The target is a CoA-binding domain-containing protein from a Gemmatimonadota bacterium, though the sequence here may cover just one domain. The binding site spans several loops and the neighboring parts of helices and strands, and the binder is a 113-residue nanobody.

Target sequence: MILDSGTITIIKEARTIAVVGCSPKSYRDSNSVARYLLEQGYGVLPINPKHDMILGVRSYPDLPTAREAEGPIAIVDIFRSSEKVLPHVKEAIEIGARLIWMQMGVAHDEAALLARSAGITVVMDRCLRIQHKELRRQRLL

Starting nanobody: EVQLVESGGGVVQPGGSLRLSCVASRIIFSLAIMAWYRQTPGNQRDWLATIFINGGTDYADSVKGRFTVSRDNAKNTVYLQMNSLRPEDTALYYCRDRNLSYWGQGTLVTVSS

Predicted structure:
Amino acid sequence: MILDSGTITIIKEARTIAVVGCSPKSYRDSNSVARYLLEQGYGVLPINPKHDMILGVRSYPDLPTAREAEGPIAIVDIFRSSEKVLPHVKEAIEIGARLIWMQMGVAHDEAALLARSAGITVVMDRCLRIQHKELRRQRLL
Amino acid sequence: EVQLVESGGGVVQPGGSLRLSCVASRIIFSLAIMAWYRQTPGNQRDWLATIFINGGTDYADSVKGRFTVSRDNAKNTVYLQMNSLRPEDTALYYCRDRNLSYWGQGTLVTVSS
């Protein structure tokens, strides 16, 4: 409900979402959110340097590698602690993401400013799955 | 096991056209995100184009406007229509299901005068 129309448009139009810090463990939020996004028809690219496959799809060690291998990534969904976010935000800018999403408990004002200065929409401290479900309930997707 | 068979490659002059085909078996093709890649000796495979389940497409800048990806779910086939071919398009071409880590043998495209 709190998302502006520009952000809703990006979510509606996105084809590929990278999930940074995606865990292979099904009980972790990063895994369950990625699974939800796959179920919604997005192409999901897990970003985790410790695993080659997560949720039955190829995982990449970083965003530039995933972009090179798989093409444009519209949304970067970050499950890393706030103090570790900045490098991922810089990579998201480098690859030309349209939306950077920092999950619940993740916020970094300097990184958000950097991304917004590059013309990228930033959402912090929100769960993408929860917001996506609400947008569907409101028939905005 | 999944099988991906690319075909349609050949020798063509600059400015020419080719249509590549990739037949997939033992996957639920209508639910697959399919993509095309190419590879020159000594280099990694370069991503070229993706076709999504809903028919949406993405293209690498190097081929946008010249290459068109399409699919025929009844035939479990993805196509790459390549127009205005250039010598730098010479490569081994592969298709892939994005959700799987299988590669076929590829089909060779040679563009030379």
């Amino acid at each position: 409900m709190i998302l502006d129309s520009g952000t809703i448009t990006i979510i509606k139009e996105a084809r590929t979402i990278a999930v940074v810090g995606c865990s292979p463990k099904s009980y972790r939020d990063s895994n369950s959110v990625a699974r939800y996004l796959l179920e919604q028809g997005y192409g999901v690219l897990p970003i985790n340097p410790k695993h080659d496959m997560i949720l039955g799809v190829r995982s990449y060690p970083d965003l530039p590698t995933a972009r090179e291998a798989e093409g444009p990534i519209a949304i970067v969904d970050i499950f890393r602690s706030s103090e570790k976010v900045l490098p991922h935000v810089k990579e998201a800018i480098e690859i030309g993401a349209r939306l950077i999403w920092m999950q619940m408990g993740v916020a970094h004002d300097e990184a958000a400013l950097l991304a917004r200065s590059a013309g990228i929409t930033v959402v912090m401290d929100r769960c993408l799955r929860i917001q996506h479900k609400e947008l569907r309930r409101q028939r905005l997707l | 096991e999944v099988q991906l068979v690319e075909s349609g490659g050949g020798v063509v002059q600059p400015g020419g056209s080719l249509r590549l085909s990739c037949v997939a078996s033992r996957i639920i093709f209508s639910l697959a995100i399919m993509a095309w890649y190419r590879q020159t000796p000594g280099n990694q495979r370069d991503w070229l184009a993706t076709i999504f389940i809903n028919g949406g497409t993405d293209y690498a800048d190097s081929v946008k406007g010249r290459f068109t990806v399409s699919r025929d779910n009844a035939k479990n086939t993805v196509y790459l229509q390549m127009n205005s071919l250039r010598p730098e398009d010479t490569a081994l071409y592969y298709c892939r299901d994005r959700n799987l880590s299988y590669w076929g043998q590829g089909t060779l495209v040679t563009v030379s005068s």

Every structure and outcome here is a model's prediction, untested by experiment. Numbering runs sequentially along each chain rather than following an antibody scheme, and residues belong to the nanobody unless labeled as the target's.

At the start, framework residues Tyr37 and Trp47 and CDR3 residues Arg96 and Arg98 gather around target Glu70, while Phe52 and Asp58 in CDR2 meet target Arg15. Each step modifies the baseline, meaning the best design so far.

## Step 1: Histidine at 96

The predicted outcome of p.Arg96His is a large loss of binding. Arg96 forms a salt bridge with target Glu70, and with histidine there the nanobody cannot be placed reliably. Histidine is shorter and mostly neutral, so it probably cannot sustain that pairing. Arg96 stays.

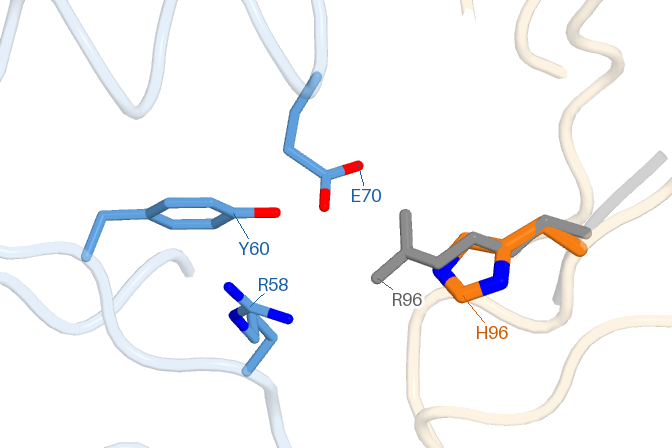
The p.Arg96His change, with the old side chain in gray, the new one in orange, and target Arg58, Tyr60 and Glu70 in blue. Each close-up shows one of several predicted models, with close polar atoms joined by dashes; the text follows the consensus of the predictions, so the two can differ.

## Step 2: Glutamate at 33, tryptophan at 52

Checked in silico, p.Ile33Glu/p.Phe52Trp looks like a major downgrade. In the baseline, CDR1's Ile33 grazes target Gly43 and Phe52 rests against target Arg15. The variant has no dependable binding orientation and is dropped. The new charge, the larger ring or both could be responsible.

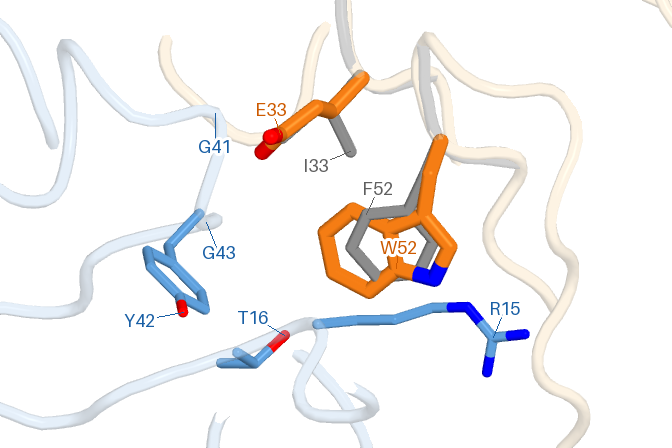
The p.Ile33Glu/p.Phe52Trp variant laid onto the earlier pose, near target Arg15, Thr16 and Gly43.

## Step 3: Serine at 52

The model estimates that p.Phe52Ser sharply diminishes binding. Phenylalanine offers target Arg15 a broad, flat surface that little serine presumably cannot replace. No convincing complex emerges, and the baseline stands.

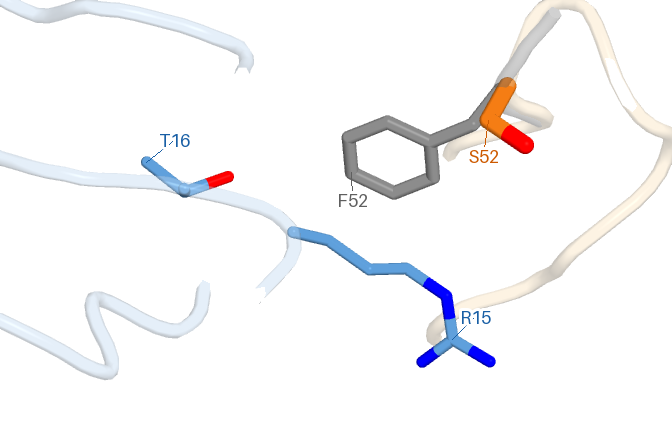
The p.Phe52Ser variant laid onto the earlier pose, beside target Arg15 and Thr16.

## Step 4: Alanine at 58

The change p.Asp58Ala is expected to weaken binding greatly. Asp58 makes a salt bridge with target Arg15 and lies against target Pro72. Alanine removes the negative charge, a likely reason the nanobody's placement becomes uncertain. Asp58 remains.

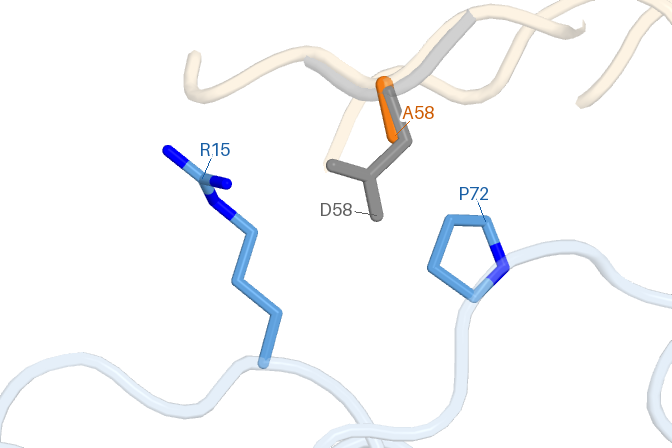
The p.Asp58Ala variant laid onto the earlier pose, with target Arg15 and Pro72.

## Step 5: Threonine at 56

Against the baseline, p.Gly56Thr is predicted to make a much poorer binder. Gly56, in CDR2, only brushes target Arg15, yet threonine leaves the model unsure how the proteins meet. A branched side chain may crowd the spot or distort the loop, and glycine is retained.

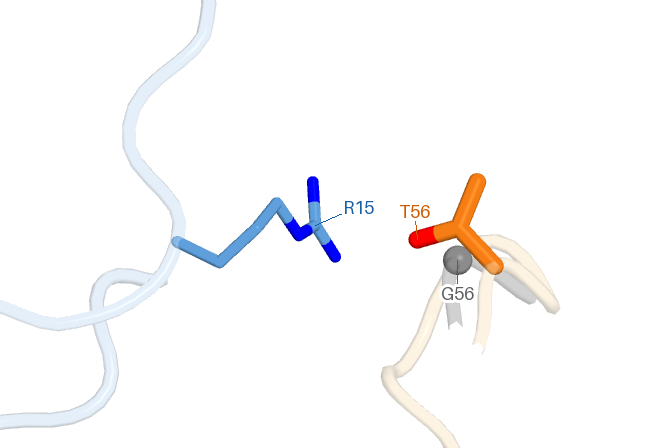
The p.Gly56Thr change next to target Arg15.

## Step 6: Glutamine at 58

The computed outcome of p.Asp58Gln is a steep loss of binding. Aspartate's contacts with target Arg15 and Pro72 give way to an unresolved interface. Glutamine can hydrogen-bond but is longer and uncharged, suggesting that polarity alone is not enough here. The change is discarded.

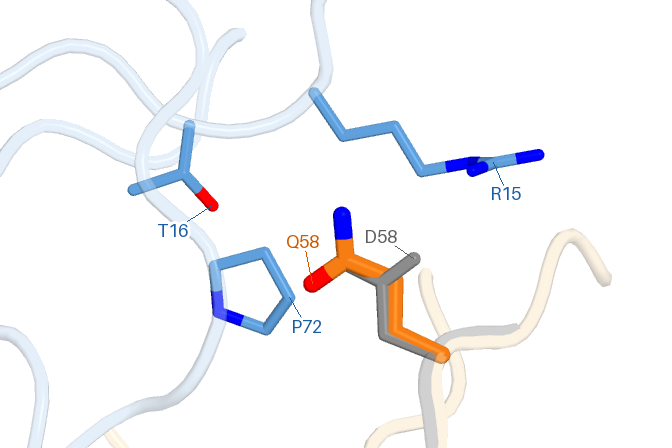
The p.Asp58Gln variant laid onto the earlier pose, with target Arg15, Thr16 and Pro72.

## Step 7: Isoleucine at 57

In silico, p.Thr57Ile looks like an upgrade. This CDR2 position makes only glancing contact with target Arg15 before and after, so the contacts do not explain the gain. Isoleucine keeps threonine's branched shape while giving up its hydroxyl. Ile57 joins the baseline.

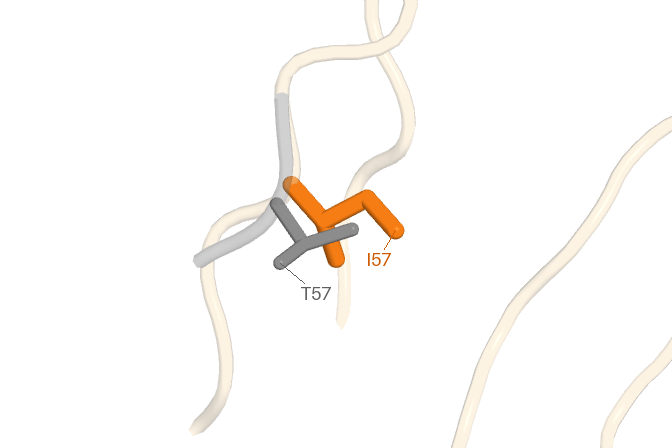
A close-up of p.Thr57Ile, with no target residue near enough to be drawn.

## Step 8: Serine at 52 on the new baseline

With Ile57 in place, the model estimates that p.Phe52Ser again cuts binding severely. Removing the ring that lies against target Arg15 once more leaves no trustworthy arrangement. Ile57 apparently cannot compensate, so Phe52 stays.

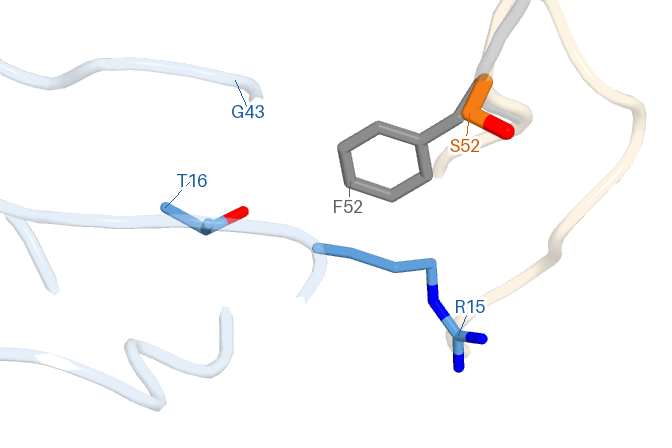
The p.Phe52Ser variant laid onto the earlier pose, near target Arg15, Thr16 and Gly43.

## Step 9: Asparagine at 58 and 101

The pair p.Asp58Asn/p.Ser101Asn is expected to weaken binding substantially. Beforehand, Asp58 pairs with target Arg15, and CDR3's Ser101 skims target Met53 and Arg58. Afterward, the complex is too uncertain to read. Losing the charge at 58 would fit the alanine and glutamine results, although Asn101 may contribute. Neither change is kept.

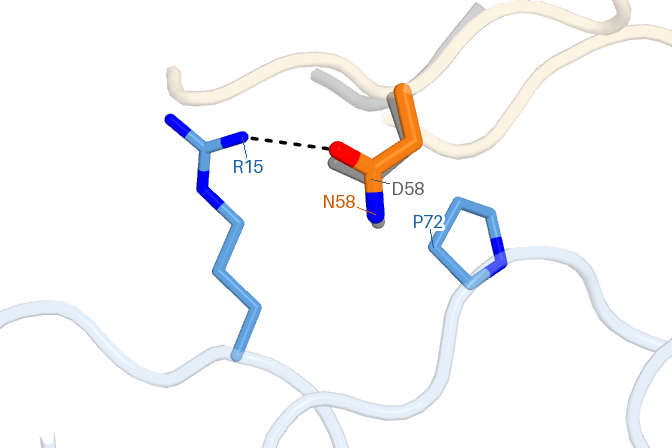
The p.Asp58Asn change with target Arg15 and Pro72.

## Step 10: Asparagine at 28, aspartate at 101

Compared with the baseline, p.Ile28Asn/p.Ser101Asp is predicted to make a better binder. Where serine only skimmed the surface, Asp101 forms a salt bridge with target Arg58. Position 28, in CDR1, has no consistent target contact with either side chain.

Elsewhere, a close approach between the like charges of Asp46 and target Glu68 disappears, as does Arg98's hydrogen bond to the backbone of target Glu70. The new salt bridge is a plausible source of the gain, but neither change is tested alone. Both carry forward.

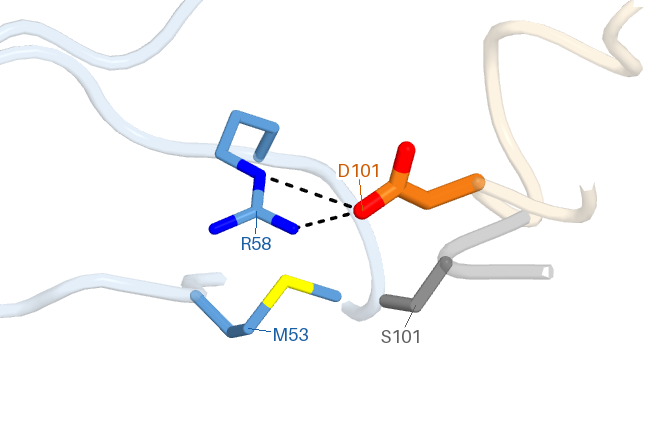
The p.Ser101Asp change near target Met53 and Arg58, with the old binder laid onto the new pose.

## Step 11: Lysine at 56

The modeled outcome of p.Gly56Lys is a large drop in binding. Glycine hardly reaches target Arg15, whereas lysine presses against it, bringing positive charges together. Repulsion probably hurts, though neutral threonine's poor result suggests that size or loop shape matters too. The baseline holds.

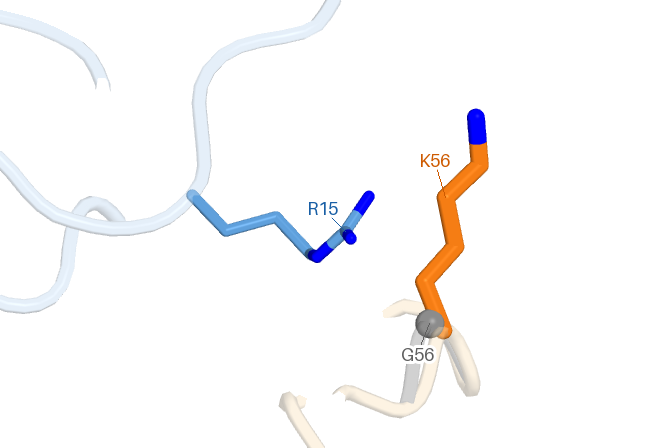
The p.Gly56Lys change beside target Arg15.

## Step 12: Phenylalanine at 33, tyrosine at 52

Checked computationally, p.Ile33Phe/p.Phe52Tyr looks like a severe downgrade. Ile33 lightly touches target Tyr42 and Gly43, and Phe52 sits against target Arg15, but the variant finds no reliable fit. Both side chains grow, so crowding is possible, though neither can be singled out. The pair is set aside.

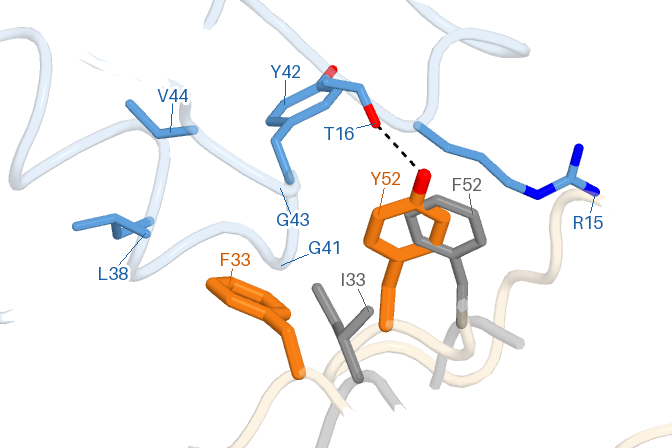
The p.Ile33Phe/p.Phe52Tyr changes among target residues including Arg15, Leu38, Tyr42 and Gly43.

## Step 13: Valine at 33, phenylalanine at 101

The model estimates that p.Ile33Val/p.Asp101Phe greatly diminishes binding. Valine loses isoleucine's faint contact with target Tyr42 and Gly43. Phe101 settles against target Asp52, Met53 and Arg58, but gives up the salt bridge to that arginine. Packing may be a poor trade for charge pairing here, although valine could share the blame. Ile33 and Asp101 remain.

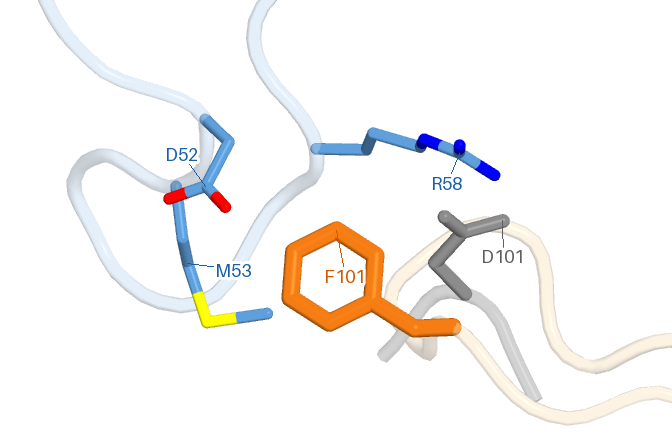
The p.Asp101Phe change near target Asp52, Met53 and Arg58, with the old binder laid onto the new pose.

## Step 14: Histidine at 100

The change p.Leu100His is expected to improve binding greatly. At this CDR3 position, both leucine and the more polar histidine merely graze target Gly56, while neighboring Asn99 stops packing against target Val57. These contacts do not account for so large a gain. His100 enters the baseline.

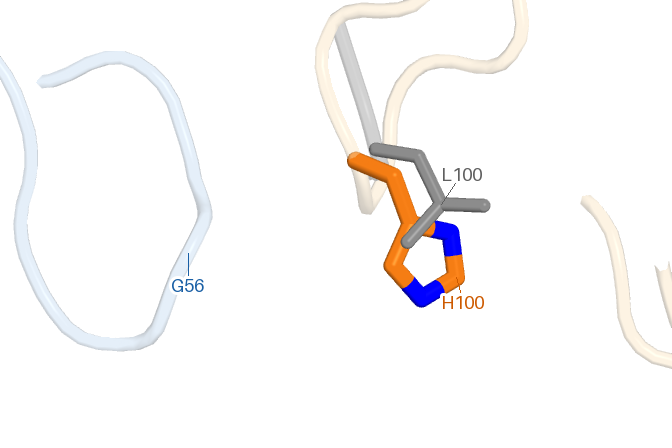
The p.Leu100His change next to target Gly56.

## Step 15: Tyrosine at 56

Against the baseline, p.Gly56Tyr is predicted to leave a far poorer binder. Tyrosine turns a glancing touch on target Arg15 into packing. Over in CDR3, Asn99 gains contact with target Leu38 and a hydrogen bond to the backbone of target Tyr42, while Asp101 loses its packing against target Arg58. The bulky ring may shift how the whole nanobody sits. Glycine stays.

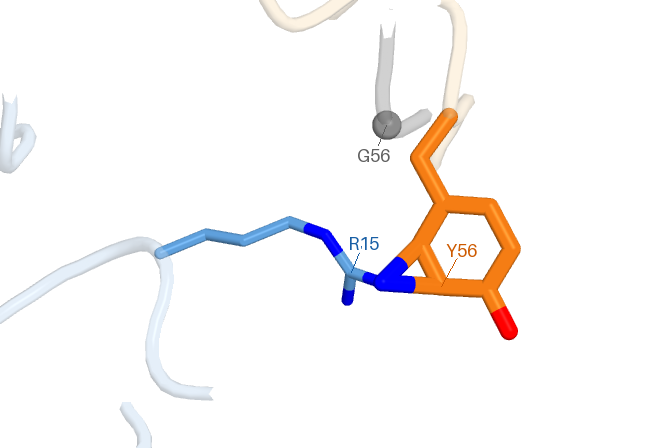
The p.Gly56Tyr change with target Arg15.

## Step 16: Glutamine at 52

The predicted outcome of p.Phe52Gln is a heavy loss of binding. Glutamine still lies against target Arg15, so contact alone seems insufficient. An aromatic face can attract arginine's positive charge through a cation–π interaction, which may be what goes missing. The change is not adopted.

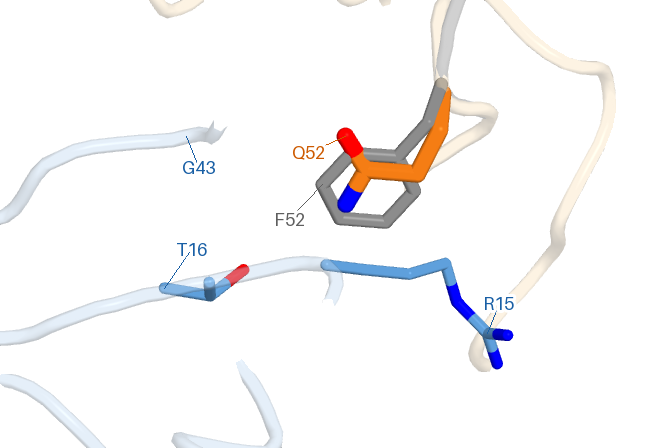
The p.Phe52Gln change near target Arg15, Thr16 and Gly43.

## Step 17: Methionine at 52

In silico, p.Phe52Met looks like a big downgrade. Methionine preserves both hydrophobic character and packing against target Arg15, but it is flexible and has no ring. Together with serine and glutamine, it points to a preference for phenylalanine's rigid aromatic face. The baseline is unchanged.

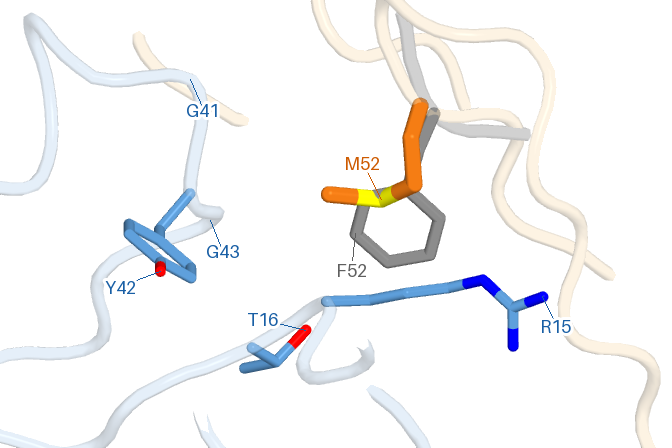
The p.Phe52Met change among target residues including Arg15, Thr16 and Tyr42.

## The resulting design

The best design carries p.Ile28Asn/p.Thr57Ile/p.Leu100His/p.Ser101Asp. It is predicted to bind far better than the starting nanobody, and its interface is modeled with confidence.

Final sequence: EVQLVESGGGVVQPGGSLRLSCVASRINFSLAIMAWYRQTPGNQRDWLATIFINGGIDYADSVKGRFTVSRDNAKNTVYLQMNSLRPEDTALYYCRDRNHDYWGQGTLVTVSS

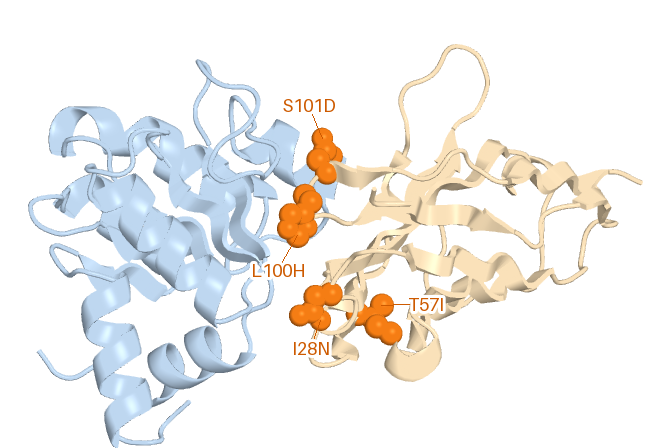
The whole final complex, with the target in pale blue, the nanobody in pale orange and the side chains that differ from the start as orange spheres.

## What this target wants

The predictions favor a binder that complements the charges of target Glu70, Arg15 and Arg58. Target Glu70 takes salt bridges from Arg96 and Arg98, and the latter also hydrogen-bonds to target Thr16 and the backbone of target Glu70. Framework aromatics complete this patch: Tyr37 hydrogen-bonds to target Glu70 and the backbone of target Ala69, while Trp47 covers the target's stretch from Ala69 to Pro72. Of these nanobody positions, only 96 is probed by a change.

Around target Arg15, the favored combination is phenylalanine at 52, aspartate at 58 and glycine at 56. Isoleucine is preferred to threonine at 57, where the final design's hydrogen bond to that arginine comes from the backbone. In CDR3, aspartate at 101 pairs with target Arg58 and rests against target Met53, and histidine is strongly favored over leucine at 100 for reasons the contacts leave open.

The predictions argue against neutralizing 58 or 96, removing the ring at 52, or adding a side chain at 56. Larger rings at 52, replacements for Ile33 and phenylalanine at 101 also warrant caution, though they appear only in paired changes. On this surface, extra contact does not by itself bring better predicted binding.